Q: The target is a polyketide cyclase/dehydrase/lipid transport protein from the Bacteroidota/Chlorobiota group.

Target sequence: MSNPVHLQVSKTISAPLNKVWHTVALGFGNVADYNPAIASSHLESDTTSGVGMIRHCNFPKSGYIKEEIIDWQELKAFKLRFIESSVPMATLESKFTFEEEEGATRVVQDFWFRMKAPIGWLSPLMKGKMKQTLITGLEGLQKHLSN

Starting minibinder: QGLSFEEFLKFAKNSNEEALQFLREQGLSPAFFVEMLDDDDDDDDLTEEERRAKREALRIFRALDAQ

A model of the two together, with the target as the first chain:
Amino acid sequence: MSNPVHLQVSKTISAPLNKVWHTVALGFGNVADYNPAIASSHLESDTTSGVGMIRHCNFPKSGYIKEEIIDWQELKAFKLRFIESSVPMATLESKFTFEEEEGATRVVQDFWFRMKAPIGWLSPLMKGKMKQTLITGLEGLQKHLSN
Amino acid sequence: QGLSFEEFLKFAKNSNEEALQFLREQGLSPAFFVEMLDDDDDDDDLTEEERRAKREALRIFRALDAQ
């Protein structure tokens, strides 16, 4: 099994930690409100906080992904994995880490992915586009929560 | 063992219909791969060989998408 491609992006969000956490973590199913890569989204799980939250996200033109929270550290971090998708991925995981900075919040996102065989060789070639997408998502979060 | 990039190139050059059928079996169109490979940023950590592979893959998927 090939190693997943790893990316890390970060951004300081001009909002206090509890507001950022409420939007991103507790609002897991509302990611379409701020992330331009997601056309629509909703929470699918009965669980509304913590491990076992599941969201459905639709992409702008076609396709979808369902993601599950698999680790949760209140007001500090959470980790998700994909559980179902129209994209033939072998793995997709993401970890969000939150740190308070003088009334603002630093958000760090780690992202790991690999495409299924036989197209696994495409994975490192997609790194640039994935990085752009992740950065755009954090920029959307800043726009959503600033002011 | 999965299909190598060189094997894919040979496959695509020999039969556009076979390449399209492979993509259909994955549930994706060539347009998806064009979108996922088409960026203007070359500050990623790709080697020169990987950059050439990316350009060639993009050329092939664009040609398939145009059909």

A: All structures and binding outcomes here are computed by a predictive model, not measured.

Q: What does S15K/M36L/D39H/D41G do to the starting binder?

A: It is predicted to boost binding and becomes the baseline. Leu36 rests on target Met126, as methionine did. His39 gives up aspartate's hydrogen bond to the target Lys129 backbone but packs against both Gly128 and Lys129, while binder Glu35 and Asp38 gain backbone hydrogen bonds to that lysine. Lys15 makes no lasting contact, and position 41 still only grazes the target. This candidate alone cannot apportion the credit.

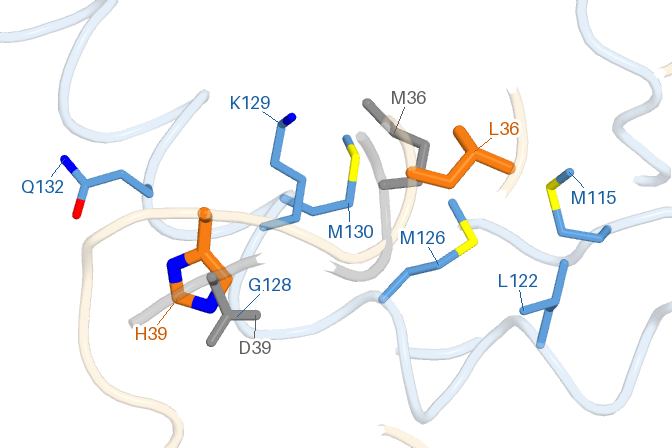
D39H and M36L near target Met126, Gly128 and Lys129, with old side chains gray, new ones orange and target residues blue. Throughout, dashed lines are the polar contacts of just the one model drawn; the text follows the consensus of the predictions, so the two can differ.

Q: How does L36P, in the second helix, compare?

A: Predicted affinity decreases sharply, and no reliable complex emerges. Proline lacks a backbone NH, so it probably distorts the helix as well as removing leucine's reach toward target Met126.

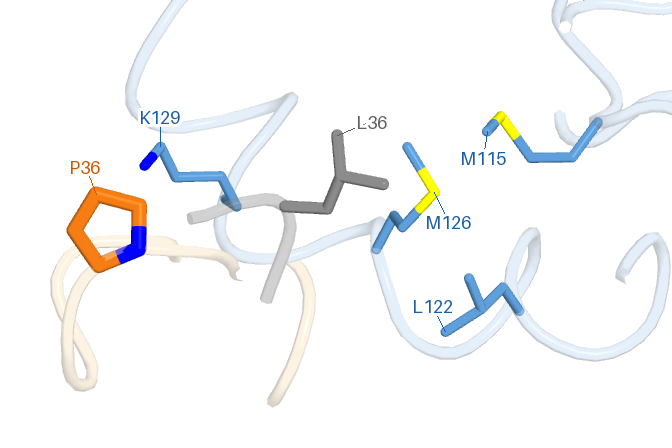
L36P, overlaid on the earlier pose, near target Leu122 and Met126.

Q: And H39D, restoring the original loop residue?

A: It scores far below the baseline, so His39 stays. Asp39 still packs on target Gly128 and Lys129 and regains its hydrogen bond, but binder Glu35 and Asp38 lose theirs to Lys129. Histidine may hold this very acidic loop in a better shape than another negative charge does.

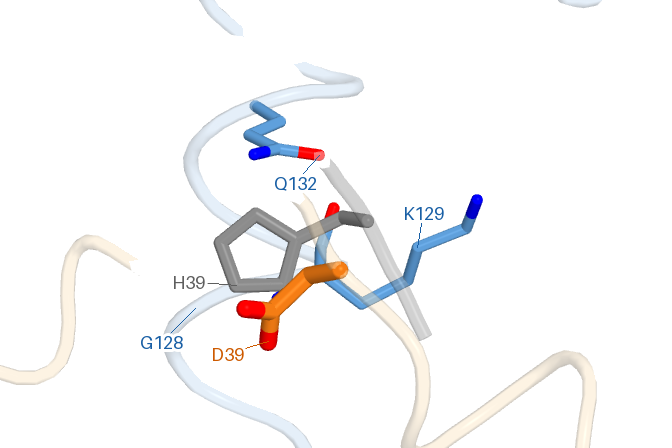
H39D beside target Gly128 and Lys129.

Q: What about L37Y/A53V, in the second and third helices?

A: The pair is expected to reduce affinity greatly, leaving the binder's placement uncertain. In the baseline, Leu37 lies against target Leu122, Leu125 and Met126, and Ala53 also meets Leu125. Both replacements are bulkier, and either could crowd this hydrophobic patch.

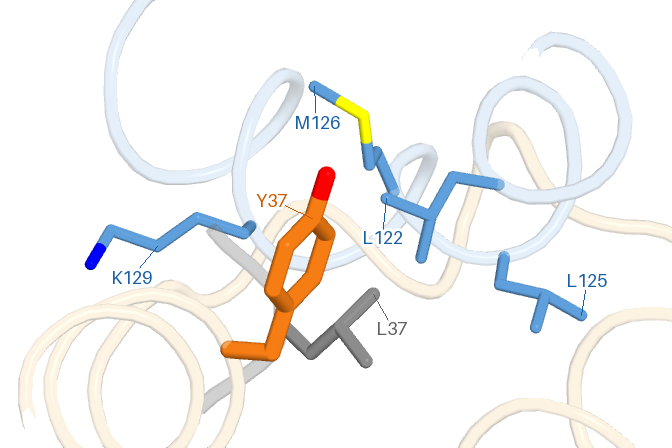
L37Y, overlaid on the earlier pose, near target Leu122, Leu125 and Met126.

Q: How does D38Q/K54V fare?

A: It is predicted to diminish binding severely, with no dependable pose. Binder Asp38 had a backbone hydrogen bond with target Lys129, and binder Lys54 only brushed Leu125. Those contacts explain little, though valine's poor fit in helices may contribute.

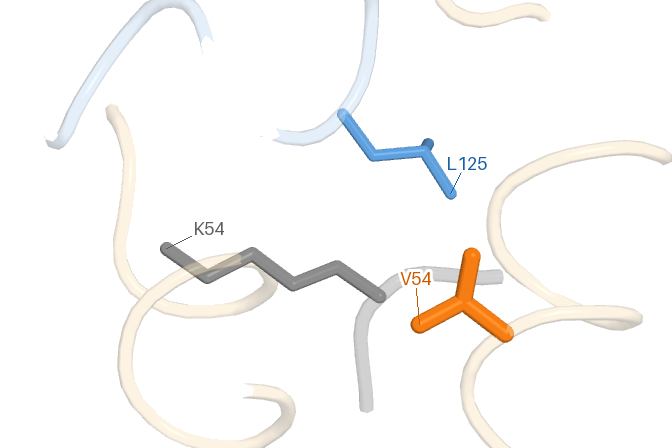
K54V beside target Leu125.

Q: What happens with L3F/F8L/D38I/E50V?

A: Predicted affinity falls steeply, and the model cannot settle on a complex. The mutations replace binder Phe8, which packed on target Trp121, and Glu50, which paired with target Lys127. Valine cannot form that salt bridge, but the changes at binder Leu3, near the interface's edge, and Asp38 could also matter.

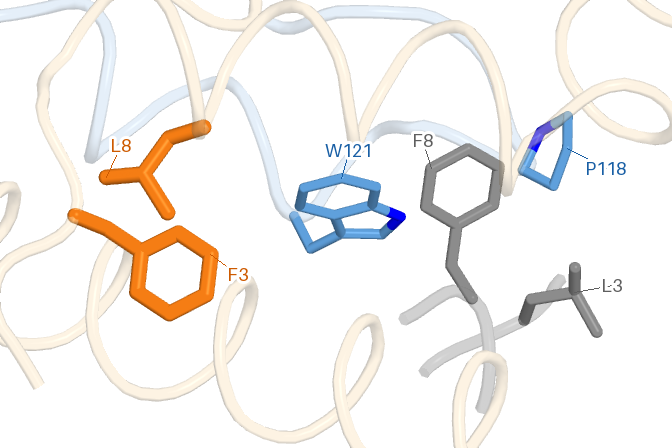
L3F and F8L, overlaid on the earlier pose, near target Pro118 and Trp121.

Q: And F33L/D43W/L46M/A53P?

A: This candidate scores far below the baseline, without a trustworthy pose. Binder Phe33 had covered target Ile119 and Leu122, Leu46 lay against target Lys127, and Asp43 was peripheral. Proline in the third helix, where Ala53 met target Leu125, is a plausible culprit, though it is not isolated.

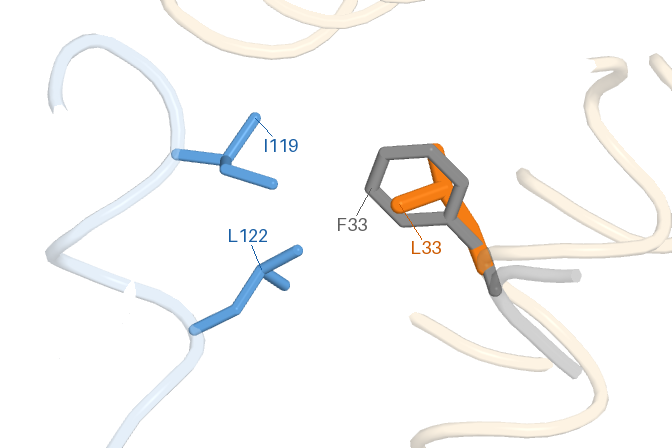
F33L beside target Ile119 and Leu122.

Q: What comes of D43H/F61Y?

A: It is expected to reduce affinity substantially. His43 loses aspartate's faint touch on target Gly128, and Tyr61 only skims target Trp121, where phenylalanine packed. Binder Phe8 also leaves that tryptophan, and binder Glu35 and Asp38 lose their bonds to target Lys129. The added hydroxyl may suit this nonpolar spot poorly.

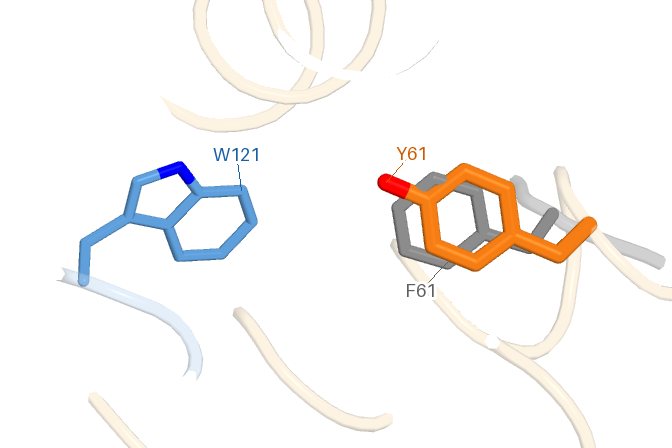
F61Y beside target Trp121.

Q: How does A12I/D38E do?

A: Predicted affinity increases, and both mutations carry forward. Position 12, in the first helix, has no stable target contact before or after, and Glu38 keeps aspartate's backbone hydrogen bond with target Lys129. The contacts do not explain the gain.

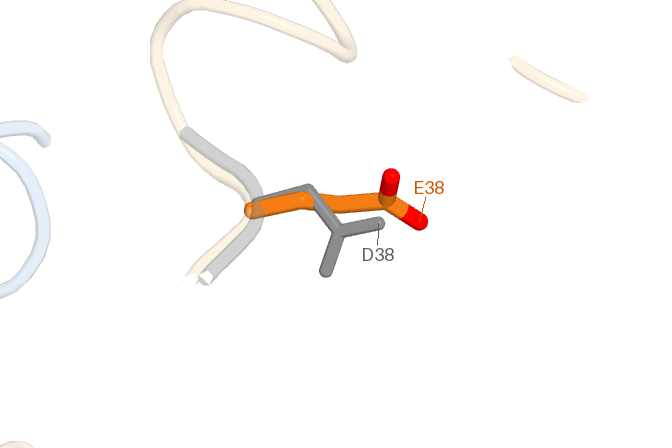
D38E, with no target residue near enough to draw.

Q: What about F8L/L28I/D40N/A53Y?

A: It is predicted to diminish binding greatly. Leu8 still meets target Trp121, but position 28 shifts from target Pro88 to Ile119, and Asn40 loses aspartate's backbone hydrogen bond with target Gln132. Tyr53 no longer touches target Leu125 as alanine did, perhaps because the ring cannot fit there.

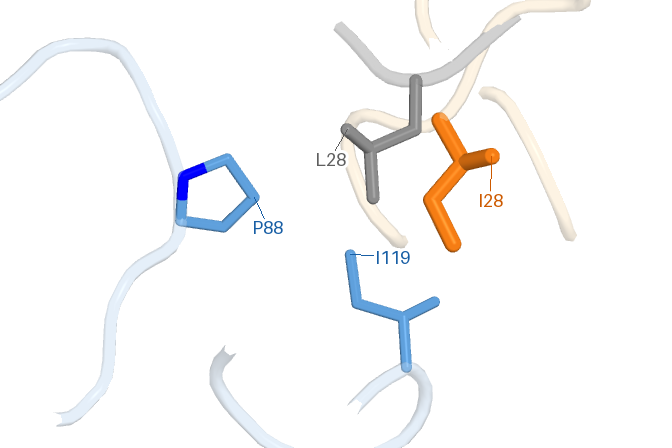
L28I near target Pro88 and Ile119.

Q: And L46E, in the loop before the third helix?

A: Predicted affinity drops heavily, and no convincing complex forms. Leu46 packed against target Lys127. Glutamate might seem a natural partner for lysine, but lysine's long hydrocarbon stem also offers nonpolar contact. The mutation probably sacrifices that while adding charge to an already acidic loop.

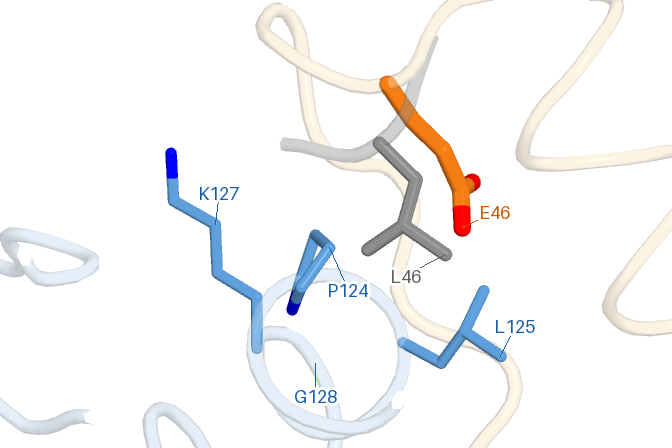
L46E near target Leu125 and Lys127.

Q: What does N16S do in the first helix?

A: It is expected to enhance affinity and joins the baseline. Ser16 just grazes target Trp121, where asparagine had no regular contact. Around it, binder Lys15 and Ala57 take over from Phe5 and Phe8 against that tryptophan, and binder Glu18 reaches target Pro118. The smaller side chain may let the helix settle differently.

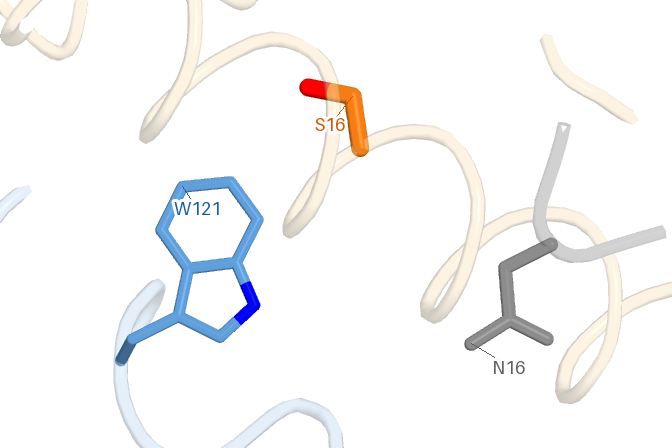
N16S near target Trp121, with the old binder overlaid on the new pose.

Q: How does D43N/E50Y compare?

A: It scores well below the baseline, a large loss. Asn43 remains peripheral. Tyr50 packs on target Pro124 and Leu125 but gives up glutamate's salt bridge to target Lys127, and binder Glu38 and Asp45 lose backbone hydrogen bonds. The ring's extra packing apparently cannot replace those polar links.

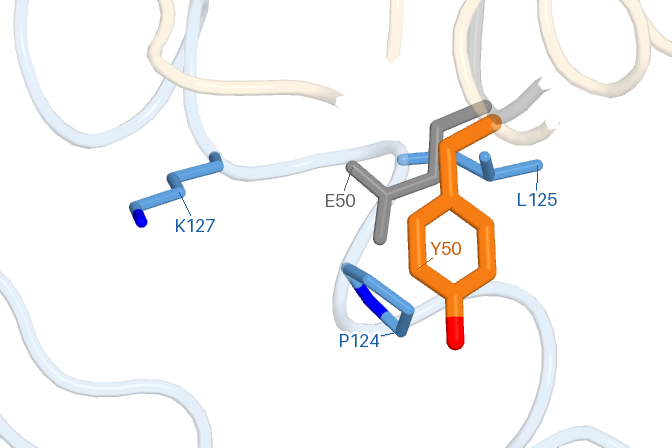
E50Y near target Pro124, Leu125 and Lys127.

Q: And L36Q?

A: Predicted affinity decreases markedly. Gln36 still lies on target Met126, but binder Phe32 loses target Val87, binder Glu18 loses Pro118, and binder Glu38 loses its bond to Lys129. A polar amide probably suits the greasy methionine less well than leucine does, even though the contact survives.

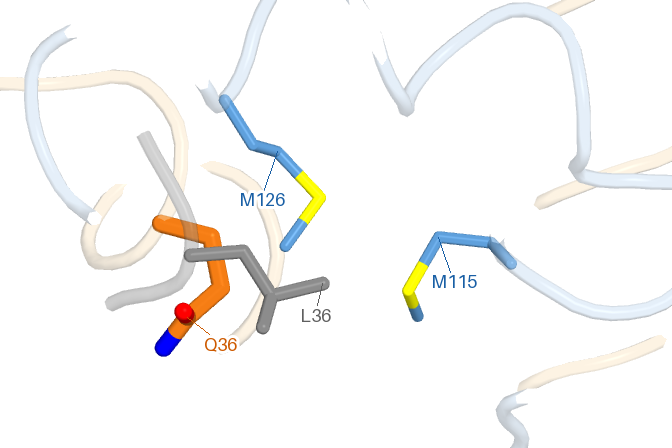
L36Q near target Met115 and Met126.

Q: What happens with L28H/E35S?

A: The pair is predicted to boost binding and is kept. In the loop after the first helix, His28 trades leucine's packing on target Pro88 for a hydrogen bond to the target Ser86 backbone. Ser35 gives up glutamate's salt bridge with target Lys61 and only brushes Lys129. The new bond may outweigh those losses, but neither mutation is seen alone.

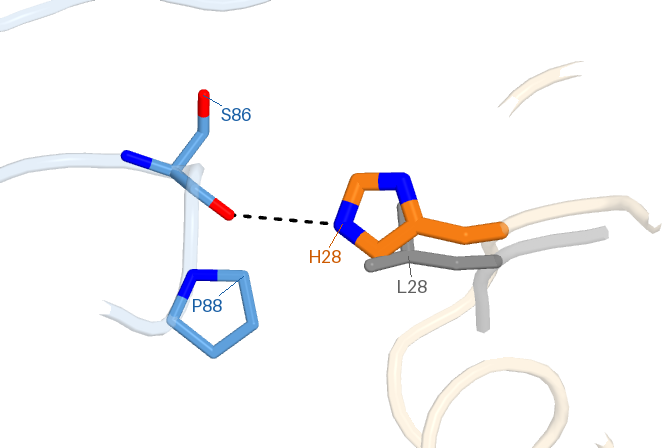
L28H beside target Ser86 and Pro88.

Q: What about the aromatic positions, with F22Y/F33A?

A: This scores above the baseline and replaces it. Tyr22 keeps phenylalanine's packing on target Pro88, Pro118 and Ile119. Ala33 no longer reaches target Leu122, but binder Phe61 now does, and binder Leu23 gains target Ile119. Removing the ring at 33 may make room for those residues, although the tyrosine could also contribute.

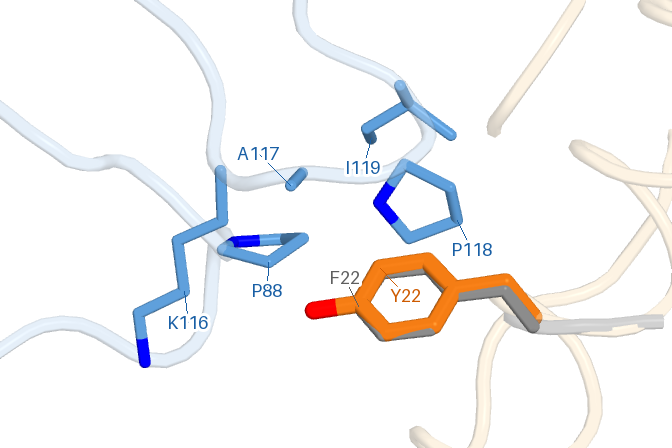
F22Y near target Pro88, Pro118 and Ile119.

Q: How does L23R/S35V/L36N/D42F fare?

A: It is expected to reduce affinity drastically, with no credible pose. Binder Leu23 had packed on target Pro88 and Ile119, and binder Leu36 on Met126, so charged and polar groups land on nonpolar sites. That seems a likely cause, though binder Ser35, bonded to target Lys129, and the peripheral Asp42 change too.

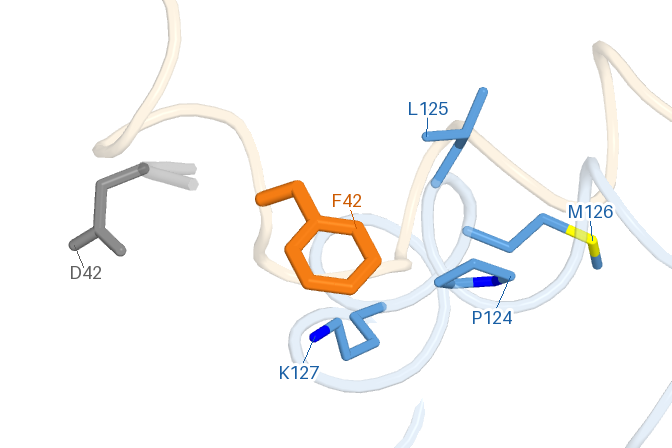
D42F, overlaid on the earlier pose, near target Met126 and Lys127.

Q: And I12R/E18L/Y22W/L36I?

A: Predicted affinity plunges, and the binding arrangement is unresolved. Binder Ile12 and Glu18 hardly touched the target, whereas Tyr22 and Leu36 were packed against it. Tryptophan may be too large beside target Pro118 and Ile119, and branched isoleucine may fit Met126 differently, but the effects cannot be separated.

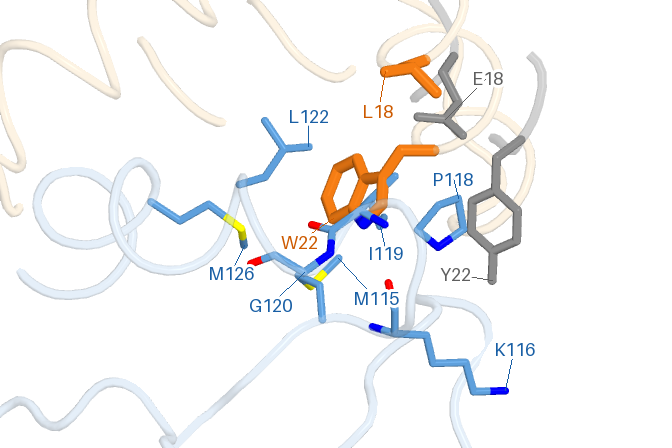
Y22W and E18L, overlaid on the earlier pose, near target Pro118 and Ile119.

Q: What does L36W/D45G do?

A: It is predicted to diminish binding. Trp36 spreads beyond target Met126 to Pro88, Met115, Ile119 and Leu122, but binder Leu23 and Phe32 lose their target contacts, suggesting that the ring displaces its neighbors. Gly45 keeps the backbone hydrogen bond with target Lys127 but lacks aspartate's salt bridge to Lys131. Either change could account for the decline.

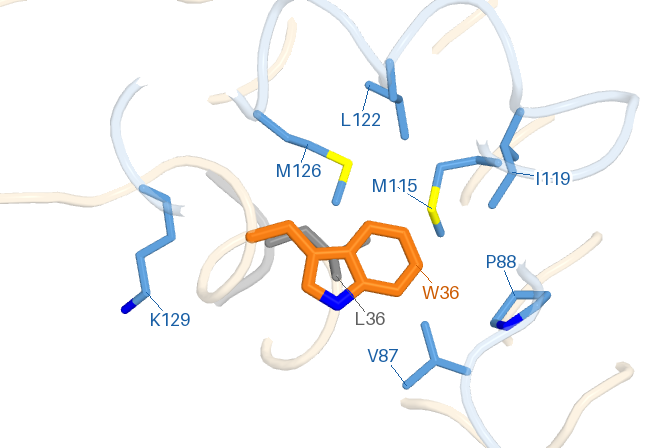
L36W among target Pro88, Met115, Ile119, Leu122 and Met126.

Q: Which design is best overall?

A: The one reached with F22Y/F33A, which scores far above the start and has a confidently modelled interface. It carries A12I/S15K/N16S/F22Y/L28H/F33A/E35S/M36L/D38E/D39H/D41G.

Final sequence: QGLSFEEFLKFIKNKSEEALQYLREQGHSPAFAVSLLEHDGDDDDLTEEERRAKREALRIFRALDAQ

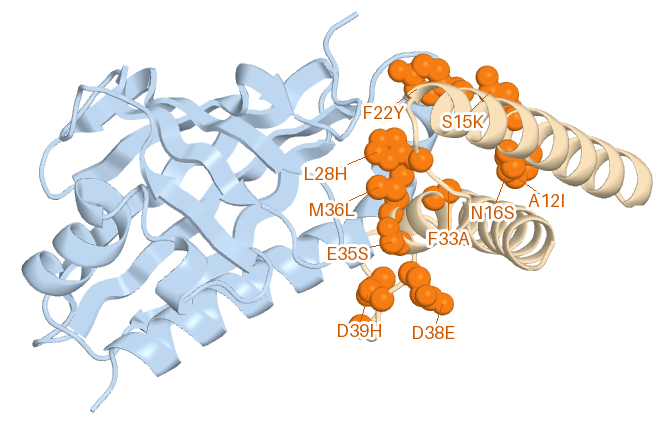
The final complex, with the target pale blue, the binder pale orange and side chains that differ from the start as orange spheres.

Q: What does this target want from a binder?

A: The predictions favor a fitted hydrophobic center. Binder Leu36 and Leu37 cover target Met126, with Leu37 and a small Ala53 against target Leu125. Binder Tyr22 and Leu23 meet target Pro88 and Ile119, binder Phe32 meets Val87, and binder Phe61 meets Leu122. Binder Lys15 and Ala57 lie against target Trp121, apparently helped by a small serine at 16.

Around that center, they favor binder His28 bonding to the target Ser86 backbone, binder His39 against target Gly128 and Lys129, and nonpolar Leu46 along target Lys127. Acidic side chains at binder 45 and 50 pair with target Lys131 and Lys127, respectively.

The clearest things to avoid, each shown by a single mutation, are proline or glutamine at binder 36, aspartate at 39 and glutamate at 46. Candidates that replace Ala53 or remove the acid at 45 or 50 also score lower, though always with other mutations present. Larger side chains and added contacts do not reliably raise predicted affinity here.